The target is a HicA family toxin from a type II toxin-antitoxin system. Its sequence is: MAELSPVSWTNLVKGLRKLGFDGPYQGGKHPYMIKGSLVLTIPNPHRGDIGVALLSRILRQAGVTKEEWLER

The binder is a 121-residue nanobody that starts as: QVQLVESGGGVVQPGRSLRLSCAASGFTFDYPIEGWYRQAPGKQRELVASILTHVDTTNYADSVKGRFTISRDNSKNTMYLQMNSLKPEDTAVYYCAKVRIRGVLRVETYWGQGTQVTVSS

Backbone model:
């Protein structure tokens, strides 16, 4: 069943924290979060949702499966 | 253009200490993450210690906590790894690294050439 949906920036960060990421930290123009040796950049905060395409790429870079994200 | 040069490696007996240095040159951008990695023969490169430069937060691999200390001297553009109570398991090539964030999903890591640390009796 499970399809990704757009999420707010705040809910992206909350979800990533539930999955073991620390942050966000400011890394110049873009914030980042870390988990062990993994460095994950994320979009700057804004009022709109993060769309499914970008979210999918973020999760892939984060090493998070769609299933893990949806069950977070 | 950019260079990271490690030094301070060598052969030492177990229980002894070494201090690694990483001199940086040609770096003109912001590098929010800096650290030390190591790679033993036949194994994957692993994180040893890192600094988040803007918040001065340090992280360590479990295997080195309490024995190794990462630090920086910004006036010399140099990062250090103090390695105390060395064990044969610490034998590896040690690399320093700086991480630059170029954009969303764009992370670049710059590596030194490595310095050998060998712990044996």
């Amino acid at each position: 069943m499970a399809e990704l949906s757009p999420v707010s920036w705040t809910n992206l960060v909350k979800g990533l924290r539930k999955l073991g990421f620390d942050g966000p930290y400011q890394g110049g123009k873009h914030p980042y979060m870390i988990k062990g040796s993994l460095v994950l950049t994320i979009p700057n905060p804004h009022r709109g949702d993060i769309g499914v395409a970008l979210l999918s790429r973020i999760l892939r870079q984060a090493g998070v499966t769609k299933e893990e994200w949806l069950e977070r | 253009q950019v260079q990271l040069v490690e030094s301070g490696g060598g052969v030492v007996q177990p229980g002894r200490s070494l201090r690694l240095s990483c001199a940086a040159s040609g770096f003109t951008f912001d590098y929010p993450i800096e650290g030390w990695y190591r790679q033993a023969p036949g194994k994957q490169r692993e994180l040893v210690a890192s600094i988040l430069t803007h918040v001065d937060t340090t992280n360590y691999a479990d295997s080195v906590k309490g024995r190794f200390t990462i630090s920086r001297d910004n006036s010399k553009n140099t990062m250090y790894l103090q390695m105390n109570s060395l064990k044969p398991e610490d034998t590896a090539v040690y690399y320093c690294a700086k991480v630059r964030i170029r954009g969303v999903l764009r992370v670049e890591t710059y590596w030194g050439q490595g310095t050998q640390v060998t712990v044996s009796s």

The site on the target spans strand residues such as Y32, I34, V39 and T41, loops that include Y25 to H30, and a helix bearing R57, I58 and Q61. Numbering runs sequentially along each chain and follows no antibody scheme. All structures and binding changes here are computed, not measured. The starting design, which has no reliable predicted pose, is the first running best.

## Variant 1

G103S and V104I alter CDR3 residues whose starting contacts are uncertain. Swapped into the running best, they leave predicted binding about the same and are not kept. I104 lies against target H30, T41, I42 and P43 and forms a backbone hydrogen bond to H30, while S103 only grazes the target.

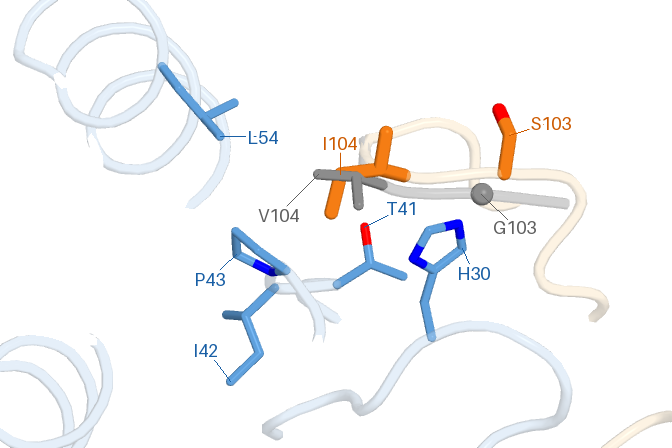
G103S and V104I, with old side chains gray, new ones orange, and target H30, T41, I42 and P43 blue. Only one of the repeated predictions is pictured each time, with dashes for its possible hydrogen bonds; the text counts only contacts that most of the models share.

## Variant 2

The binder is changed by T57K and N59M in CDR2, where the starting contacts are also uncertain. What follows is better predicted binding, and both mutations are carried forward. K57 forms a salt bridge with target D22 and a hydrogen bond to Y25, while M59 rests on target I34. Charge pairing, hydrophobic packing or both may contribute.

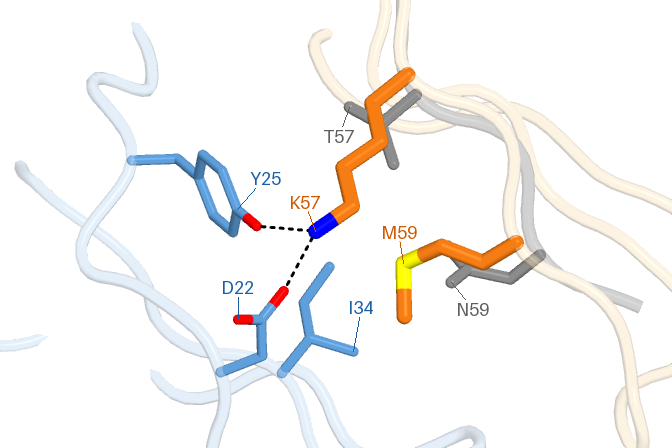
T57K and N59M with target D22, Y25 and I34.

## Variant 3

L52I, L105I and R106G come together. L52 contacts target Y25 and I34, L105 meets the target helix, and R106 brushes target T41. Predicted binding goes down sharply. No reliable pose emerges, so the cause is unresolved.

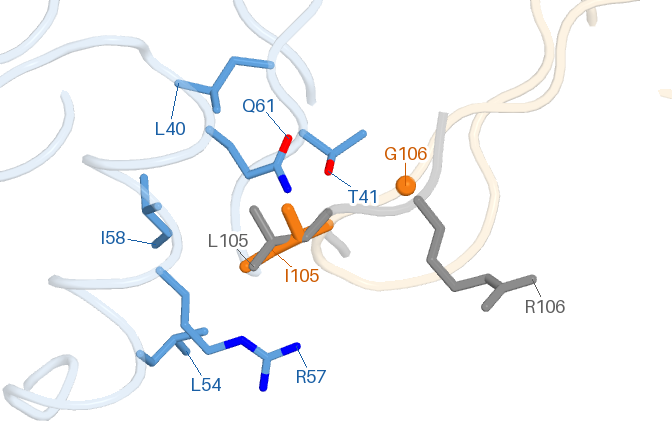
L105I and R106G with target T41, R57, I58 and Q61.

## Variant 4

I33L alters a CDR1 residue that sits on target Y32, I34 and V39. Placed in the running best, it scarcely affects predicted binding, and I33 stays. L33 touches target S37 and V39, and contacts gained and lost elsewhere may balance out.

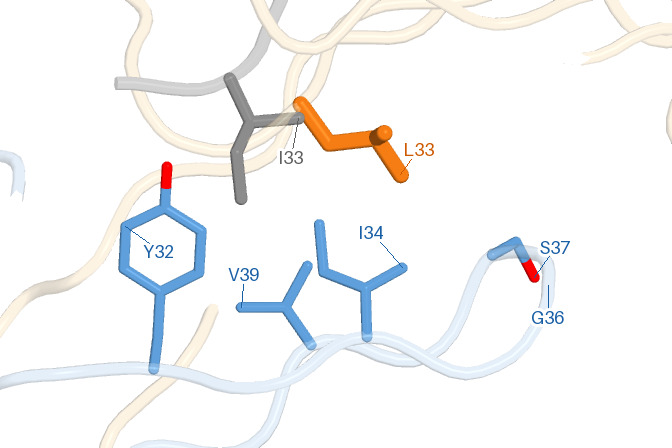
I33L with target Y32, I34, S37 and V39.

## Variant 5

The binder receives I33F, K57T and L105I, at residues touching the target's strands, its D22 and Y25, and its helix, respectively. The predicted result is weaker binding. The pose is uncertain; threonine cannot form lysine's salt bridge, but any of the mutations could be responsible.

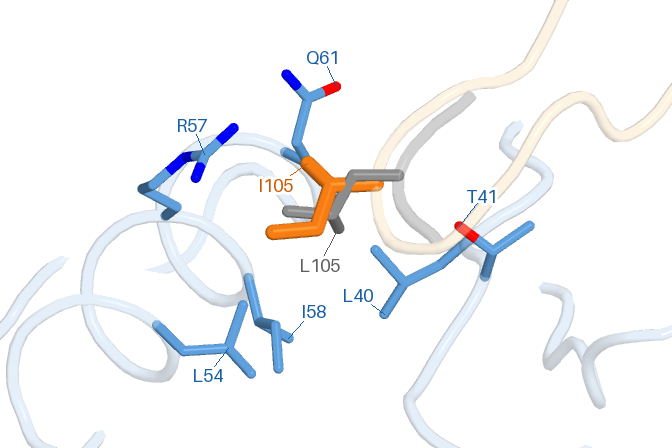
L105I with target L40, R57, I58 and Q61.

## Variant 6

L105Y replaces a leucine that packs against target R57, I58 and Q61 and makes backbone hydrogen bonds to T41 and Q61. Predicted binding goes down. Y105 reaches target L54 but loses I58 and the bond to Q61, suggesting that the ring fits the helix less well.

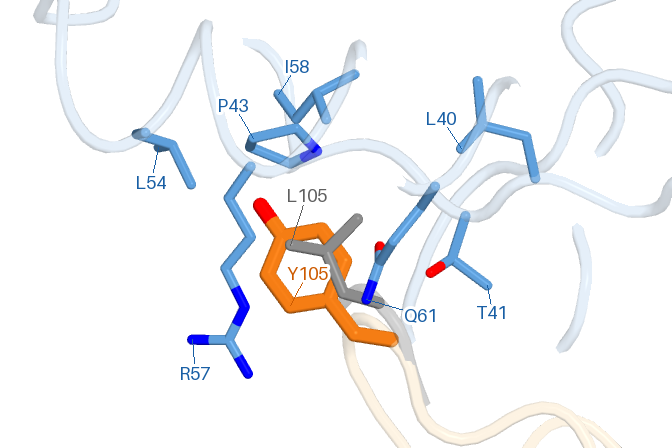
L105Y with target L54, R57, I58 and Q61.

## Variant 7

I101Q alters a CDR3 residue lying against target G27, Y32 and T41. Introduced into the running best, it impairs predicted binding. No dependable pose results, but glutamine may give up packing without making compensating hydrogen bonds.

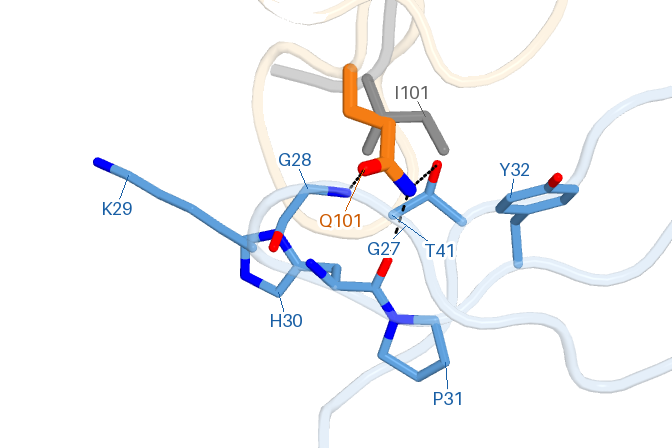
I101Q with target G27, H30, Y32 and T41.

## Variant 8

CDR3 is changed by V104M, L105Y and V107Y. V104 touches target H30, I42 and P43, L105 the helix, and V107 target V39. What follows is poorer predicted binding. Y107 adds hydrogen bonds to target V39 and T41, but G103 loses its bond to T41 and Y105 again misses target I58. L105Y, unfavorable alone, may explain the decline.

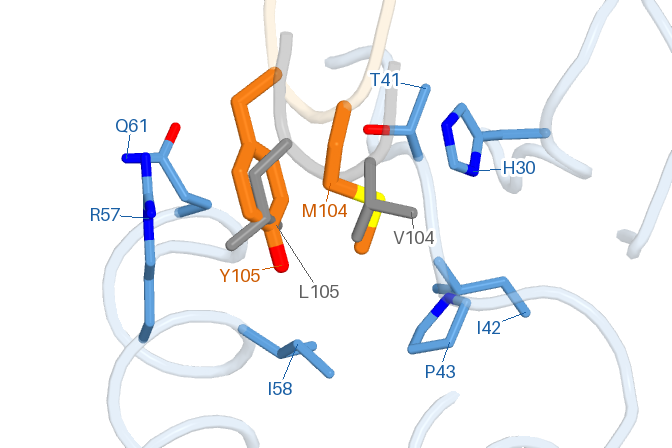
V104M and L105Y with target H30, P43, R57 and Q61.

## Variant 9

V55W and V104S replace valines that contact target Y25 and target H30, I42 and P43, respectively. Predicted binding falls. W55 still meets Y25, whereas S104 has only a backbone hydrogen bond to H30. Lost hydrophobic packing may matter, as may hydrogen bonds lost by binder H54 and G103.

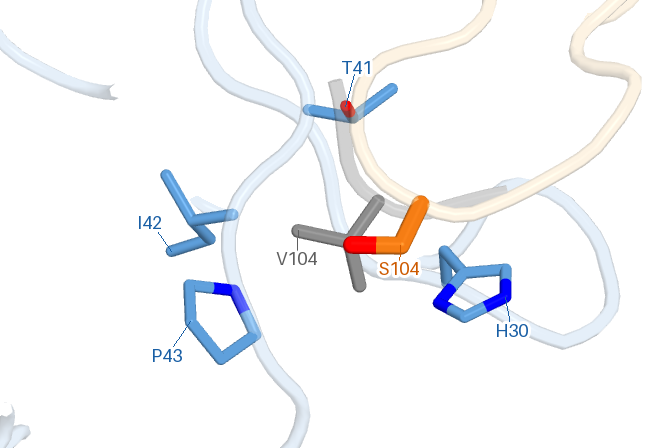
V104S with target H30, T41, I42 and P43.

## Variant 10

K57V, G103L and R106L alter the lysine paired with target D22, the glycine bonded to target T41, and an arginine at the interface's edge. Swapped into the running best, they weaken predicted binding. Without a trustworthy pose, contacts offer no explanation.

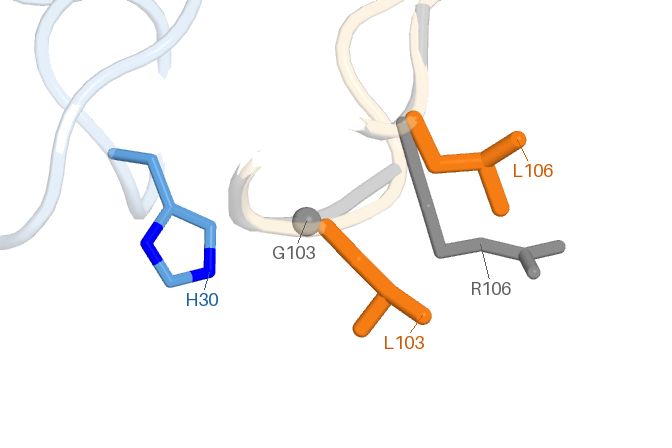
G103L and R106L with target H30.

## Variant 11

The binder takes V104N and V107K, where V104 meets target H30, I42 and P43 and V107 meets target V39. The predicted consequence is impaired binding. The pose is unsettled, though polar side chains may suit these largely nonpolar contacts poorly.

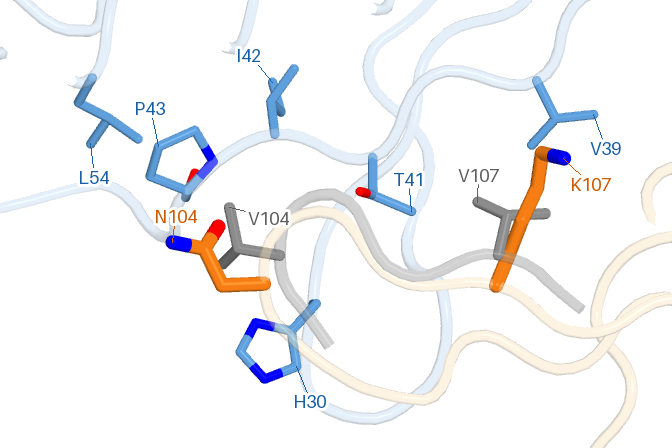
V104N and V107K with target H30, V39, I42 and P43.

## Variant 12

I33Y and L105I replace residues resting on the target's strands and helix, respectively. Predicted binding drops. No clear pose forms; a bulky ring at binder position 33 or branching near the backbone at 105 could be at fault.

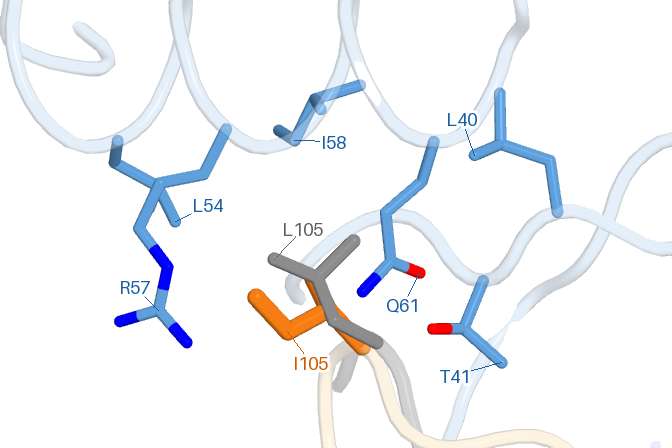
L105I with target T41, L54, I58 and Q61.

## Variant 13

L52F, I101L and L105Y change the residues on target Y25 and I34, on G27, Y32 and T41, and on the helix, respectively. Put into the running best, they greatly impair predicted binding. The pose is unreliable; L105Y probably contributes, but the trio does not separate the effects.

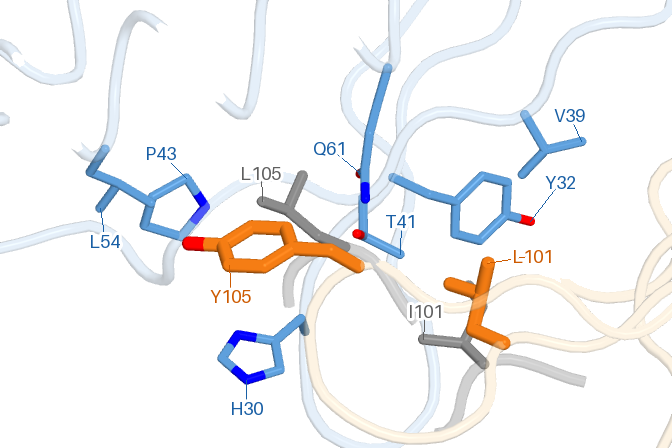
I101L and L105Y with target Y32, T41, L54 and Q61.

## Variant 14

The binder is changed by I101L alone, at the isoleucine touching target G27, Y32 and T41. What follows is enhanced predicted binding, and this becomes the running best. L101 touches the same residues, so the contacts do not explain the gain.

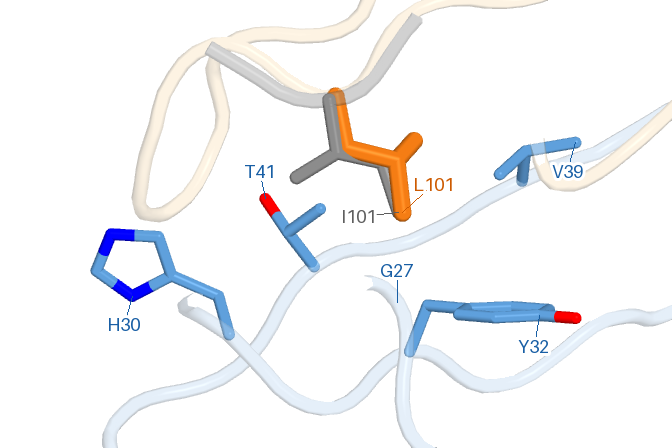
I101L with target G27, Y32 and T41.

## Variant 15

L101W replaces that leucine against target G27, Y32 and T41. Predicted binding goes down steeply. There is no reliable pose, and tryptophan may be too large for the space beside the target loop.

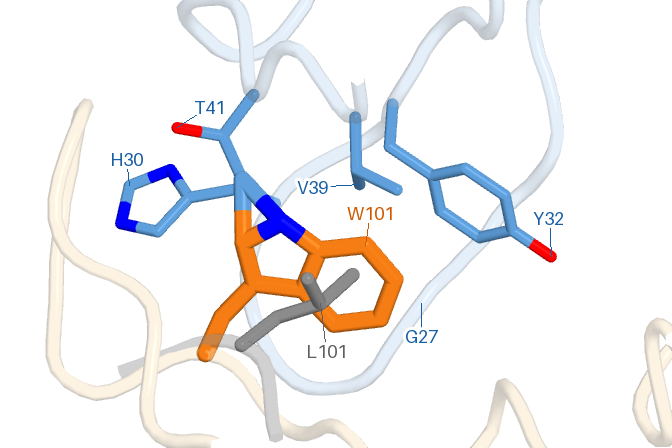
L101W with target G27, H30, Y32 and T41.

## Variant 16

P32M, H54E and L101D span all three CDRs. Each old residue touches target G27, and H54 also hydrogen bonds to the backbone of target Q26. Swapped into the running best, the mutations greatly boost predicted binding, and all are carried forward.

D101 hydrogen bonds to the backbone of target G28, K29 and H30 and to the H30 side chain. M32 packs against target G27, Y32 and T41, with a backbone hydrogen bond to Y32, while E54 makes little contact. Plausibly, aspartate's carboxylate suits the loop's backbone NH groups while methionine takes over leucine's packing, but no mutation can be credited alone.

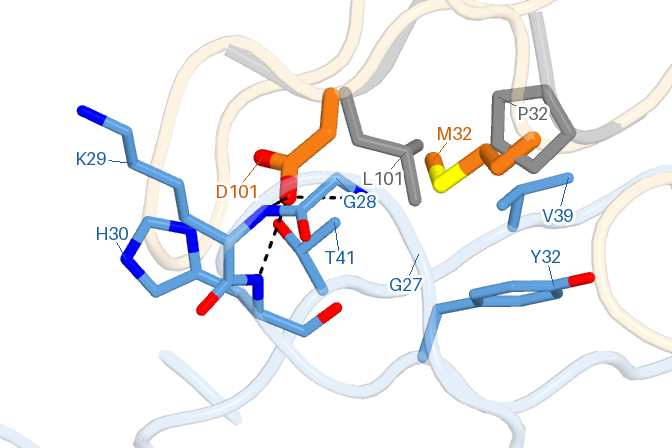
P32M and L101D with target G27, G28, K29, H30 and Y32.

## Variant 17

The binder receives K57F, V104L and V107T. Beforehand, K57 hydrogen bonds to target Y25, V104 contacts target H30, I42 and P43, and V107 skims target V39 and T41. A large loss of predicted binding follows. L104 keeps valine's partners and T107 meets V39, but F57 finds no stable contact and binder D101 loses part of its hold on the loop. Either loss could matter.

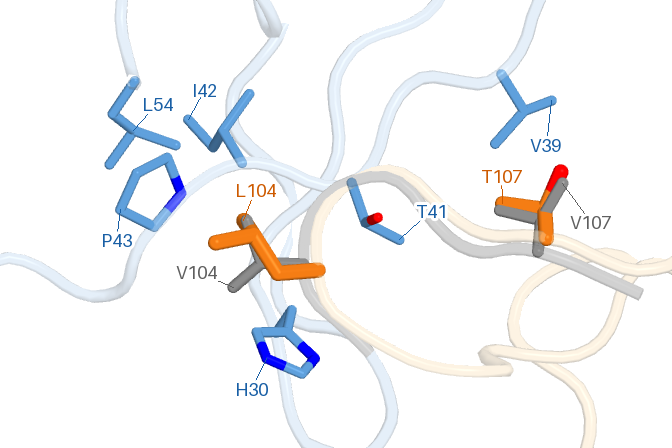
V104L and V107T with target H30, V39, I42 and P43.

## Variant 18

L105S shortens the leucine now nestled against target L40, R57, I58 and Q61. Predicted binding falls sharply. S105 keeps the backbone pairing with target T41 and hydrogen bonds to R57, but no longer packs against L40 or R57. Binder M32, K57 and D101 also lose contacts, suggesting that leucine steadies the wider interface.

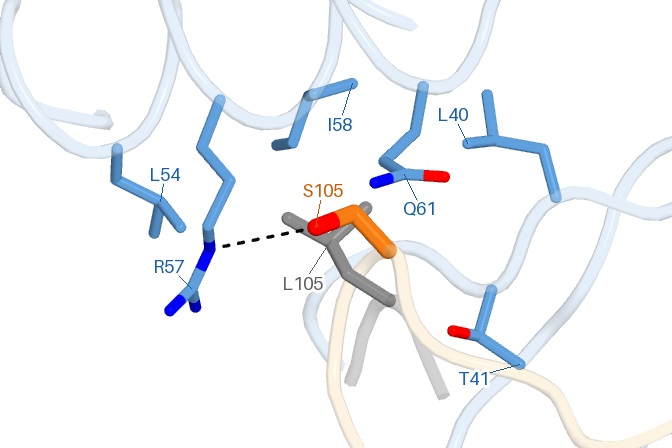
L105S with target L40, T41, R57, I58 and Q61.

## What the target wants

The overall best is variant 16, predicted to bind far better than the start. It carries P32M, H54E, T57K, N59M and I101D: QVQLVESGGGVVQPGRSLRLSCAASGFTFDYMIEGWYRQAPGKQRELVASILTEVDKTMYADSVKGRFTISRDNSKNTMYLQMNSLKPEDTAVYYCAKVRDRGVLRVETYWGQGTQVTVSS

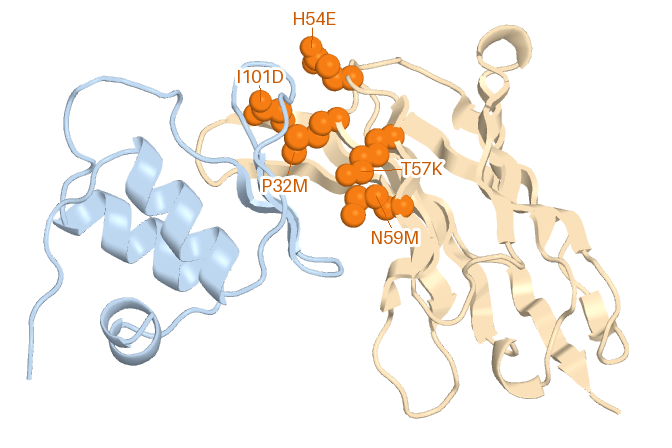
The final complex, with the target pale blue, the binder pale orange, and side chains that differ from the start as orange spheres.

The predictions favor a CDR3 whose backbone hydrogen bonds to target T41, with leucine at 105 against the helix and a nonpolar residue at 104 against target H30, I42 and P43. They favor aspartate at 101 facing the target's G28 to H30 loop, at least alongside binder M32 and E54. Hydrophobic binder residues M32, I33 and L52 cover the surface around target Y32 and I34, framework Y37 and L47 meet target S37, and lysine at 57 supplies a hydrogen bond to target Y25.

The clearest things to avoid in the binder are tyrosine or serine at 105 and glutamine or tryptophan at 101. Isoleucine at 105, polar residues at 104, aromatics at 33 and replacements of K57 also fare poorly in the predictions, though they appear only alongside other mutations.